Designing a Minibinder Against a Bacterial HPt Domain

The target is an HPt domain-containing protein from Gammaproteobacteria. The site of interest lies mainly on its helices, where small and hydrophobic residues mix with charged ones. All structures and binding outcomes here are computed, and none comes from an experiment.

Target sequence: MLMVWNRTLTGNDPQIEALCRRYIASLGDKRAALEAAWRGCCADGDRESALRELASLAHRLAGSAGSYGFDELGLQARNVDRLASILLANPASTAGKNLAFEVTGLLDAIDAARQQS

Starting minibinder, 89 residues: QSLLSKGYFLIRVTVDEYGGDYGDYYVLFKNKELAIKFLELYTRAVDSGYVDDDEDDDDDIPPVVEVEDEEEVRRLARRLARRYFRRRR

At the start, the binder's second helix lies against target L19, Y23 and Y68, its third helix meets target H59 and G63, and its first strand pairs with the target's N-terminus. Each round mutates the best design so far, which we call the baseline.

In round 1, S5T/L39N may render the binder less potent than the baseline. Binder S5 has no stable contact, but L39, in the second helix, rests against target W5, L19 and Y68. The mutant cannot be placed reliably on the target. A polar asparagine probably suits this hydrophobic patch poorly, although the two mutations are not separated. Both are dropped.

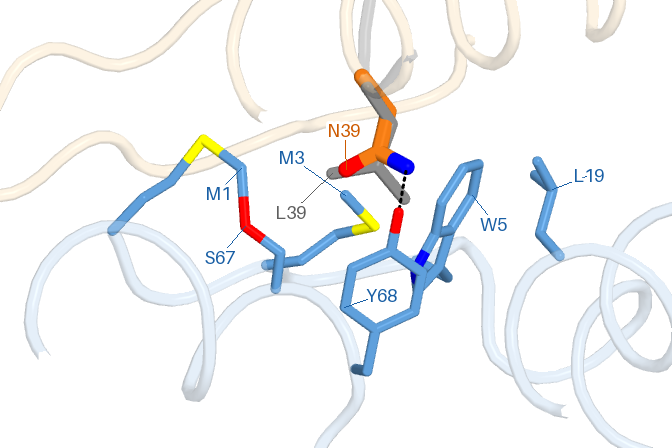
Binder L39N, with the old side chain in gray, the new one in orange, and target residues including W5, L19 and Y68 in blue. These views use one predicted model apiece and draw its polar contacts as dashes; the text goes by what most predictions agree on, which may be fewer bonds.

In round 2, the binder is altered by L4K/D47W, and its predicted grip stays about as it was. Binder position 4 loses its contacts with target M1 and L2. At position 47, tryptophan gives up a salt bridge to target K30, but keeps the backbone hydrogen bond to R60 and lies against K30, L57, R60 and L61. New packing may offset the lost charge pair. The baseline stands.

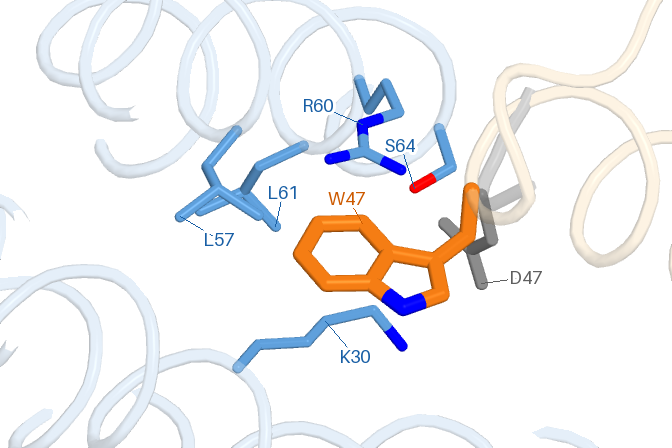
Binder D47W beside target K30, L57, R60 and L61.

In round 3, the D47S change decreases predicted affinity and is discarded. No dependable binding arrangement emerges. Serine offers neither aspartate's charge for target K30 nor tryptophan's broad surface, which suggests that this position needs one or the other.

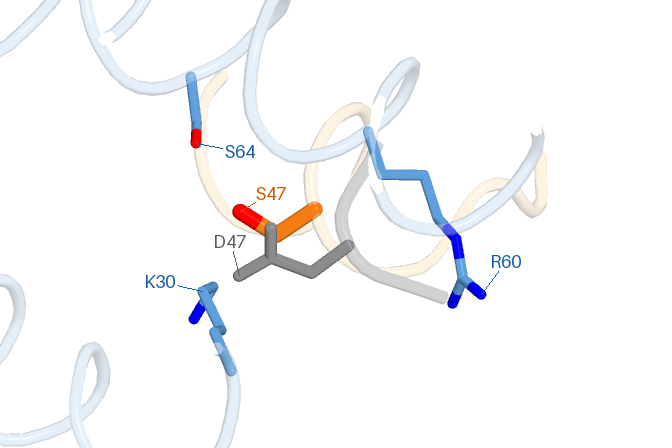
Binder D47S beside target K30, R60 and S64.

In round 4, the L10I/Y22R variant's modelled grip is about as tight as before. Binder L10 forms backbone hydrogen bonds with target M3 and W5, whereas isoleucine only grazes that segment. Binder position 22 leaves target R78, the binder shifts, and its L39 loses target L19 and Y68. The contacts do not explain why these losses cost so little. Neither mutation is kept.

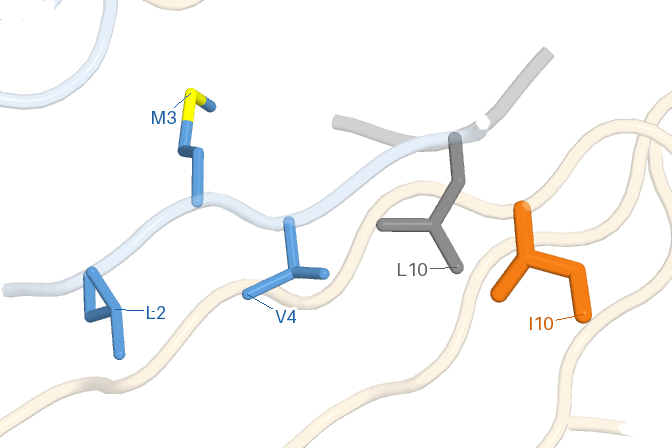
Binder L10I near target L2, M3 and V4.

In round 5, L10F/R89Q may leave the binder about equally potent, and the baseline is unchanged. Phenylalanine only brushes target V4 and W5, and binder position 89 loses a marginal contact with target S56. Backbone pairing with the target's N-terminus again looks dispensable.

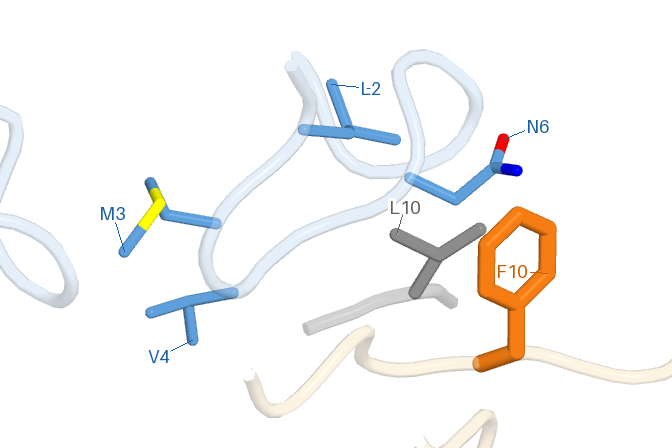
Binder L10F near target L2, M3, V4 and N6.

In round 6, the binder is altered by E33N/L39Y, and its predicted grip loosens. Binder E33 hardly reaches target Q15, so suspicion falls on position 39, where tyrosine may be too bulky for the space among target W5, L19 and Y68. The mutant has no reliable placement in which to check this, and it is dropped.

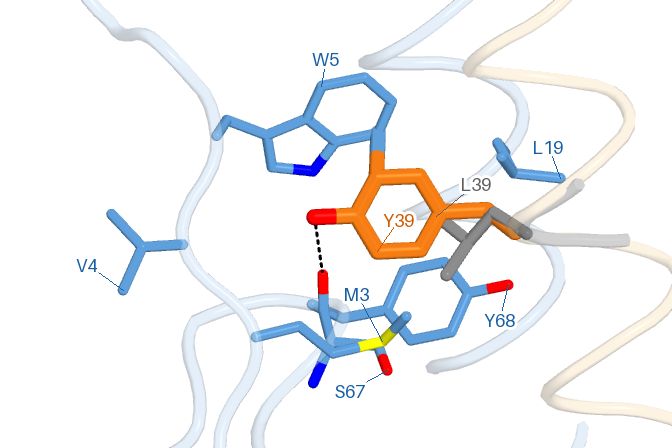
Binder L39Y with target W5, L19, S67 and Y68.

In round 7, the F9L change does not appreciably alter computed affinity. Leucine rests on target M3 as phenylalanine does, although binder L39 loses touch with target Y68. Another sizeable hydrophobic residue seems acceptable in this part of the first strand. The baseline keeps F9.

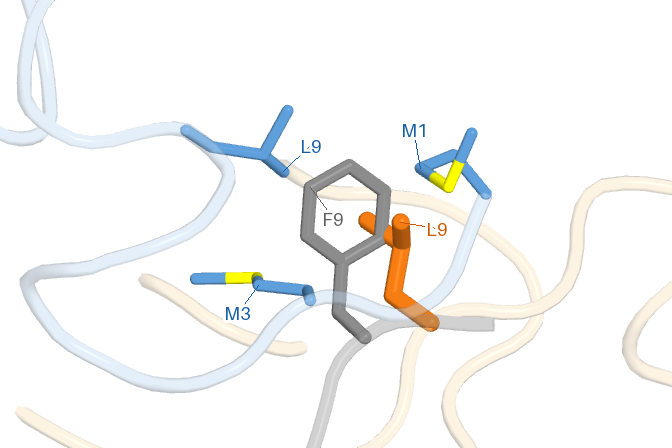
Binder F9L with target M1, M3 and L9.

In round 8, the L39I/G49D variant's predicted grip is looser than before, and its position on the target is uncertain. Isoleucine changes the shape presented to target W5, L19 and Y68, while aspartate replaces a flexible loop glycine that skims target R60. Either could be responsible, and neither is kept.

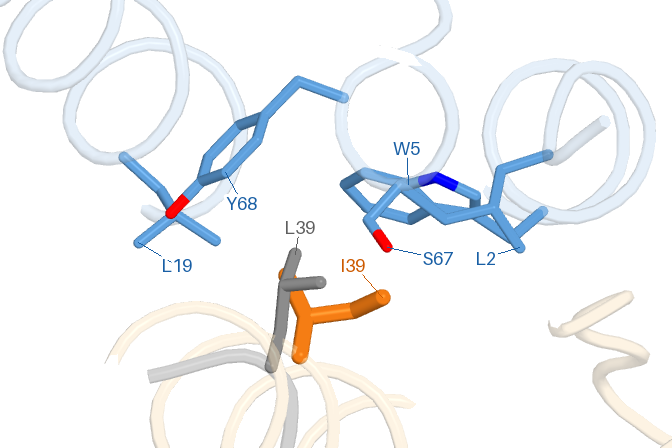
Binder L39I with target L2, W5, L19 and Y68.

In round 9, V67A may render the binder more potent, and it enters the baseline. Binder position 67, in the third strand, makes no lasting target contact as either residue. Elsewhere, binder F9 gains packing against target L9. The effect is presumably indirect, and the contacts do not show how it arises.

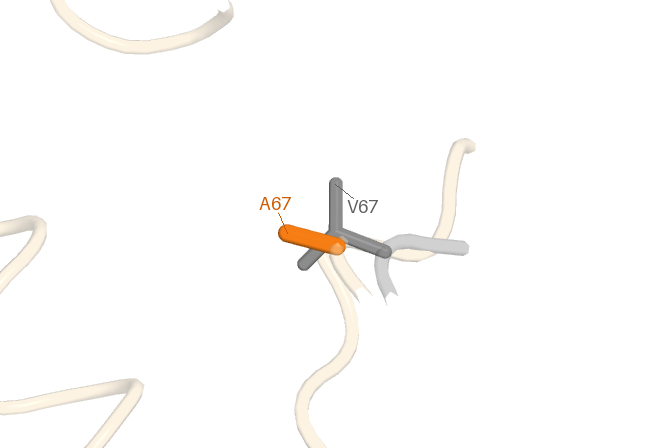
Binder V67A, with no target residue close enough to draw.

In round 10, the binder is altered by L4F, and its expected grip stays much the same. In the current baseline, this first-helix position has no persistent target contact, and the larger ring creates none. Leucine stays.

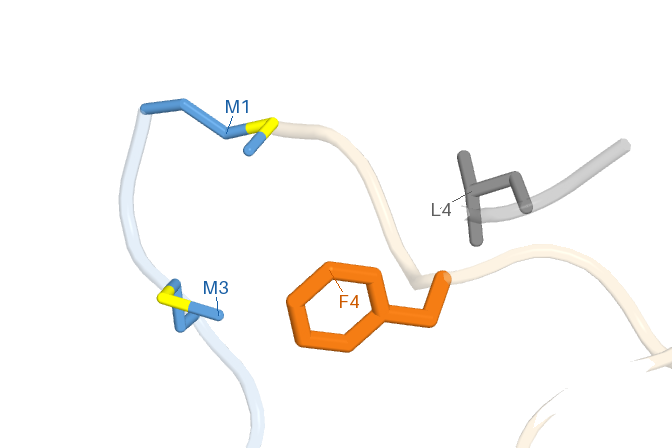
Binder L4F near target M1 and M3.

In round 11, the Y22R change decreases predicted affinity and is rejected. The binder's tyrosine, in the second strand, lies against target R78, so arginine puts two positive charges close together. Binder D16 gains a salt bridge to target R78, but other contacts go, including a backbone hydrogen bond from binder R12 to target S67. Repulsion is a plausible cause. In round 4, the same arginine makes no stable contact in a shifted complex, which may be why it is tolerated there.

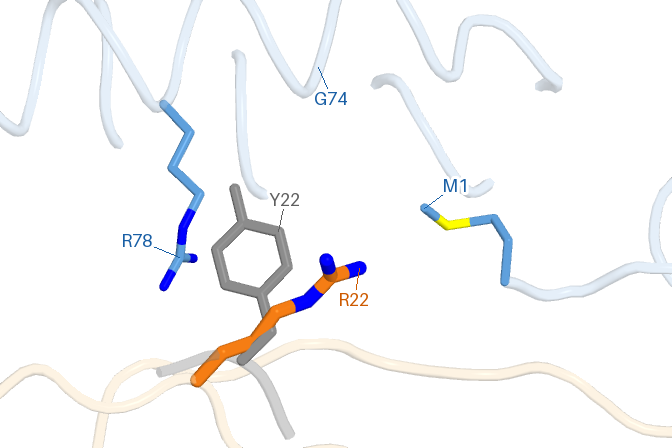
Binder Y22R with target M1, G74 and R78.

In round 12, the L39I variant's modelled grip is looser than before, so leucine stays. Isoleucine retains target W5 but loses L19 and Y68. The binder shifts, and its T43 comes off target Y23. Since even an isomer of leucine does worse on its own, shape appears to matter here as well as hydrophobicity, consistent with the asparagine and tyrosine variants.

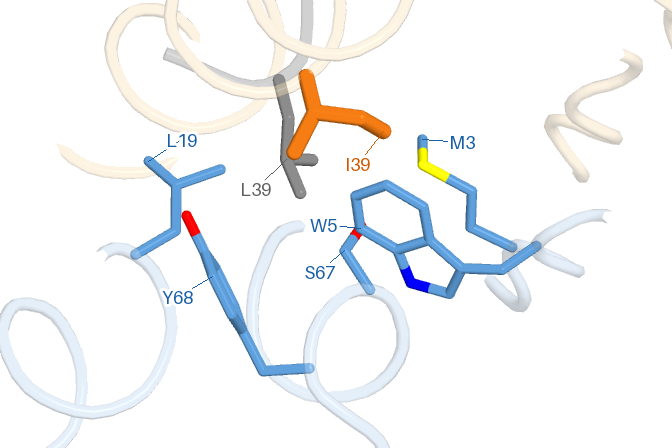
Binder L39I with target M3, W5, L19 and Y68.

In round 13, R12A/Y84N may render the binder far less potent. Alanine keeps the backbone hydrogen bond to target S67 but loses arginine's salt bridge to D71. In the binder's third helix, Y84 lies against target H59 and G63 and hydrogen bonds to their backbones, while asparagine retains only its own backbone bond to H59. Binder F85 also loses target H59 and R60. Weakening two anchors together probably explains the large drop, though we cannot apportion it. The pair is discarded.

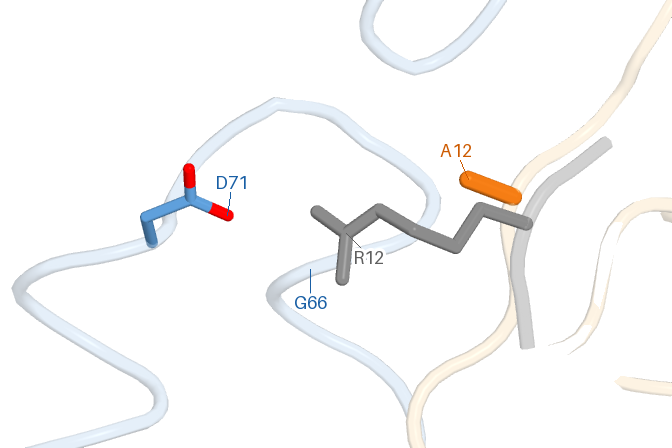
Binder R12A beside target G66 and D71.

In round 14, the binder is altered by L10P/D69S, and its predicted grip tightens greatly. Proline gives up leucine's packing against target L2 and V4, and binder loop position 69 has no regular contact before or after. The gains lie elsewhere: binder R12 meets target G66, while binder D16 hydrogen bonds to target H59 and binder Y22 settles against it. Proline restricts the backbone and might reseat the first strand, but neither mutation is tested alone, and the contacts do not clearly explain so large a gain. Both are carried forward.

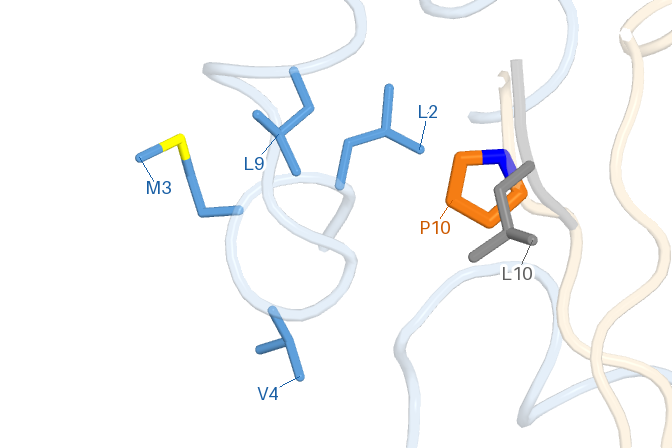
Binder L10P near target L2, M3, V4 and L9.

In round 15, the K32S/Y84H change increases computed affinity and becomes part of the baseline. Serine replaces lysine's salt bridge to target D13 with a hydrogen bond. Histidine preserves tyrosine's packing and hydrogen bonds at target H59 and G63, and adds further hydrogen bonding to H59. Binder Y42 also bonds to the backbone of target G63, and binder F9 reaches target I16, although the contacts gained in round 14 lapse. A compact polar ring seems to suit position 84, but serine may share the credit.

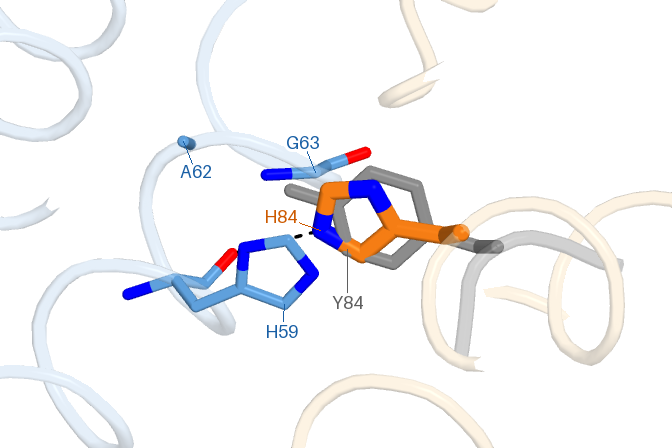
Binder Y84H beside target H59, A62 and G63.

In round 16, the T43F/S48R variant's predicted grip is looser than before, and it is set aside. Phenylalanine still touches target Y23 and Y68 but cannot make threonine's hydrogen bond to Y68. Binder position 48 only skims target R60 either way, while binder F9 and Y42 lose packing against target I16 and G63, respectively. The missing hydroxyl and added bulk at position 43 are the likelier causes.

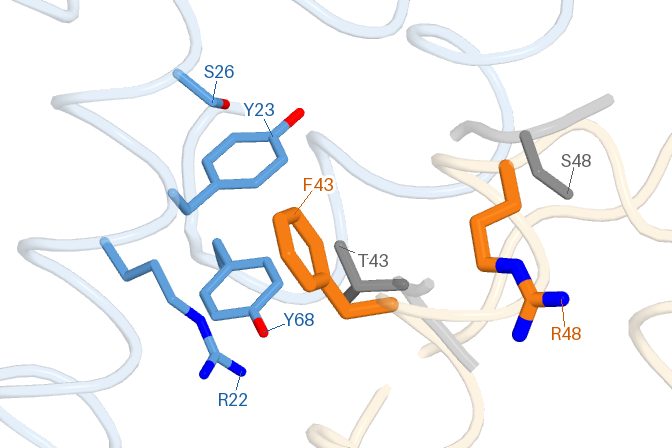
Binder T43F/S48R with target R22, Y23, S26 and Y68.

In round 17, F9T/T43I may render the binder less potent, and the baseline holds. Threonine at binder position 9 loses the hydrophobic contacts with target L9 and I16. Isoleucine at position 43 fits against target Y23, S64 and Y68, but again the hydrogen bond to Y68 goes, as does binder Y42's packing on target G63. This points toward a role for the hydroxyl, though both replacements of T43 come with a second mutation.

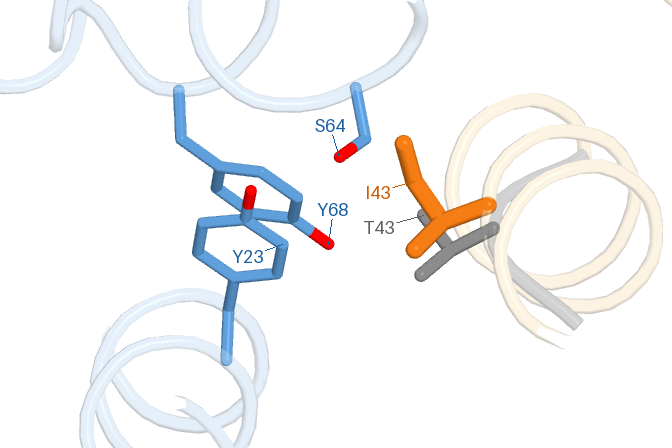
Binder T43I beside target Y23, S64 and Y68.

In round 18, the binder is altered by Y22W/F85N, and its modelled grip is essentially unchanged. Tryptophan covers target A62 and R78 as tyrosine does. Asparagine loses phenylalanine's contacts with target H59 and R60, and binder R88 also leaves H59. Binder R87 may compensate by lying against target H59 and forming a salt bridge to D81. Neither mutation is adopted.

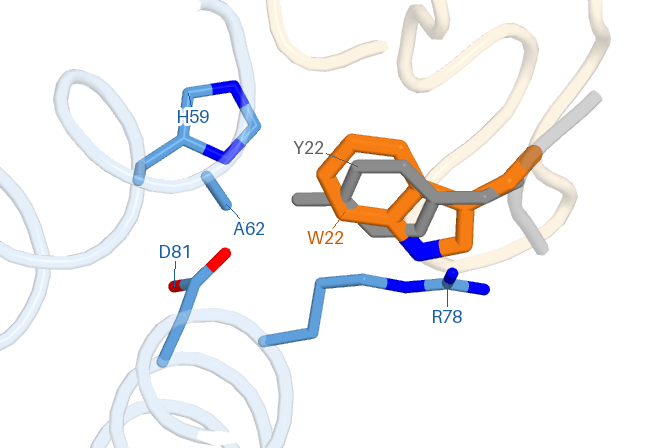
Binder Y22W with target H59, A62, R78 and D81.

In round 19, the T14V/R88D change leaves predicted affinity about where it was, and it is not kept. Binder position 14 only grazes target A62 and G63 as either residue. Aspartate at binder position 88 gives up arginine's contacts with target H59 and its salt bridge to D81. Binder D16 also ceases to sit near the like charge of target D81, which may offset the loss.

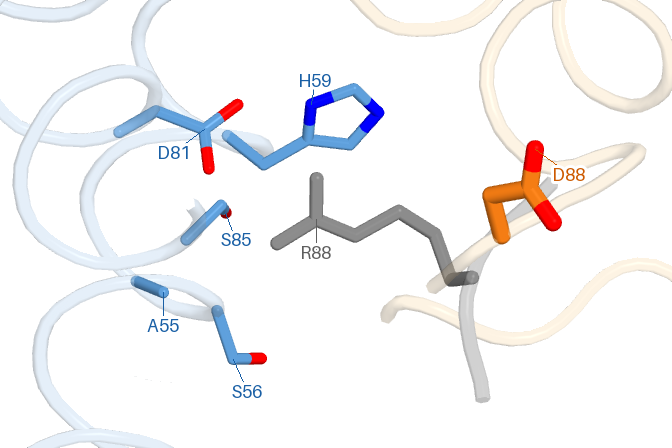
Binder R88D with target S56, H59, D81 and S85.

The best design is the baseline from round 15, carrying L10P/K32S/V67A/D69S/Y84H. It is predicted to bind far better than the starting design, and its interface is modelled with confidence.

Final sequence: QSLLSKGYFPIRVTVDEYGGDYGDYYVLFKNSELAIKFLELYTRAVDSGYVDDDEDDDDDIPPVVEAESEEEVRRLARRLARRHFRRRR

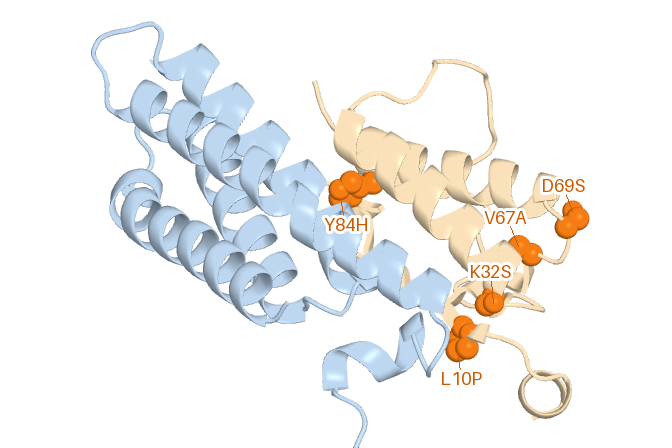
The whole final complex, with the target in pale blue, the binder in pale orange, and side chains that differ from the start as orange spheres.

What does this target want from a binder? Along the binder's second helix, the predictions favor leucine at 39 against target L19 and Y68, and probably threonine at 43, which both packs and hydrogen bonds to Y68. Binder position 47 appears to need either an acid for target K30 or a large ring that packs nearby. In the third helix, the favored residue at 84 is a ring that can hydrogen bond at target H59 and G63, with histidine there and serine at binder position 32 the best pairing tried.

On the binder's strands, the predictions favor a sizeable hydrophobic residue at 9, an aromatic at 22 against target R78 and, less certainly, arginine at 12 opposite target D71. They also favor binder A67 and the P10/S69 pair, which make no lasting target contact themselves, while binder F85 and R88 look replaceable despite their contacts. The changes to avoid are reshaping the binder's L39, shrinking D47 to serine, placing a positive charge beside target R78, and removing binder R12 and the ring at 84 together.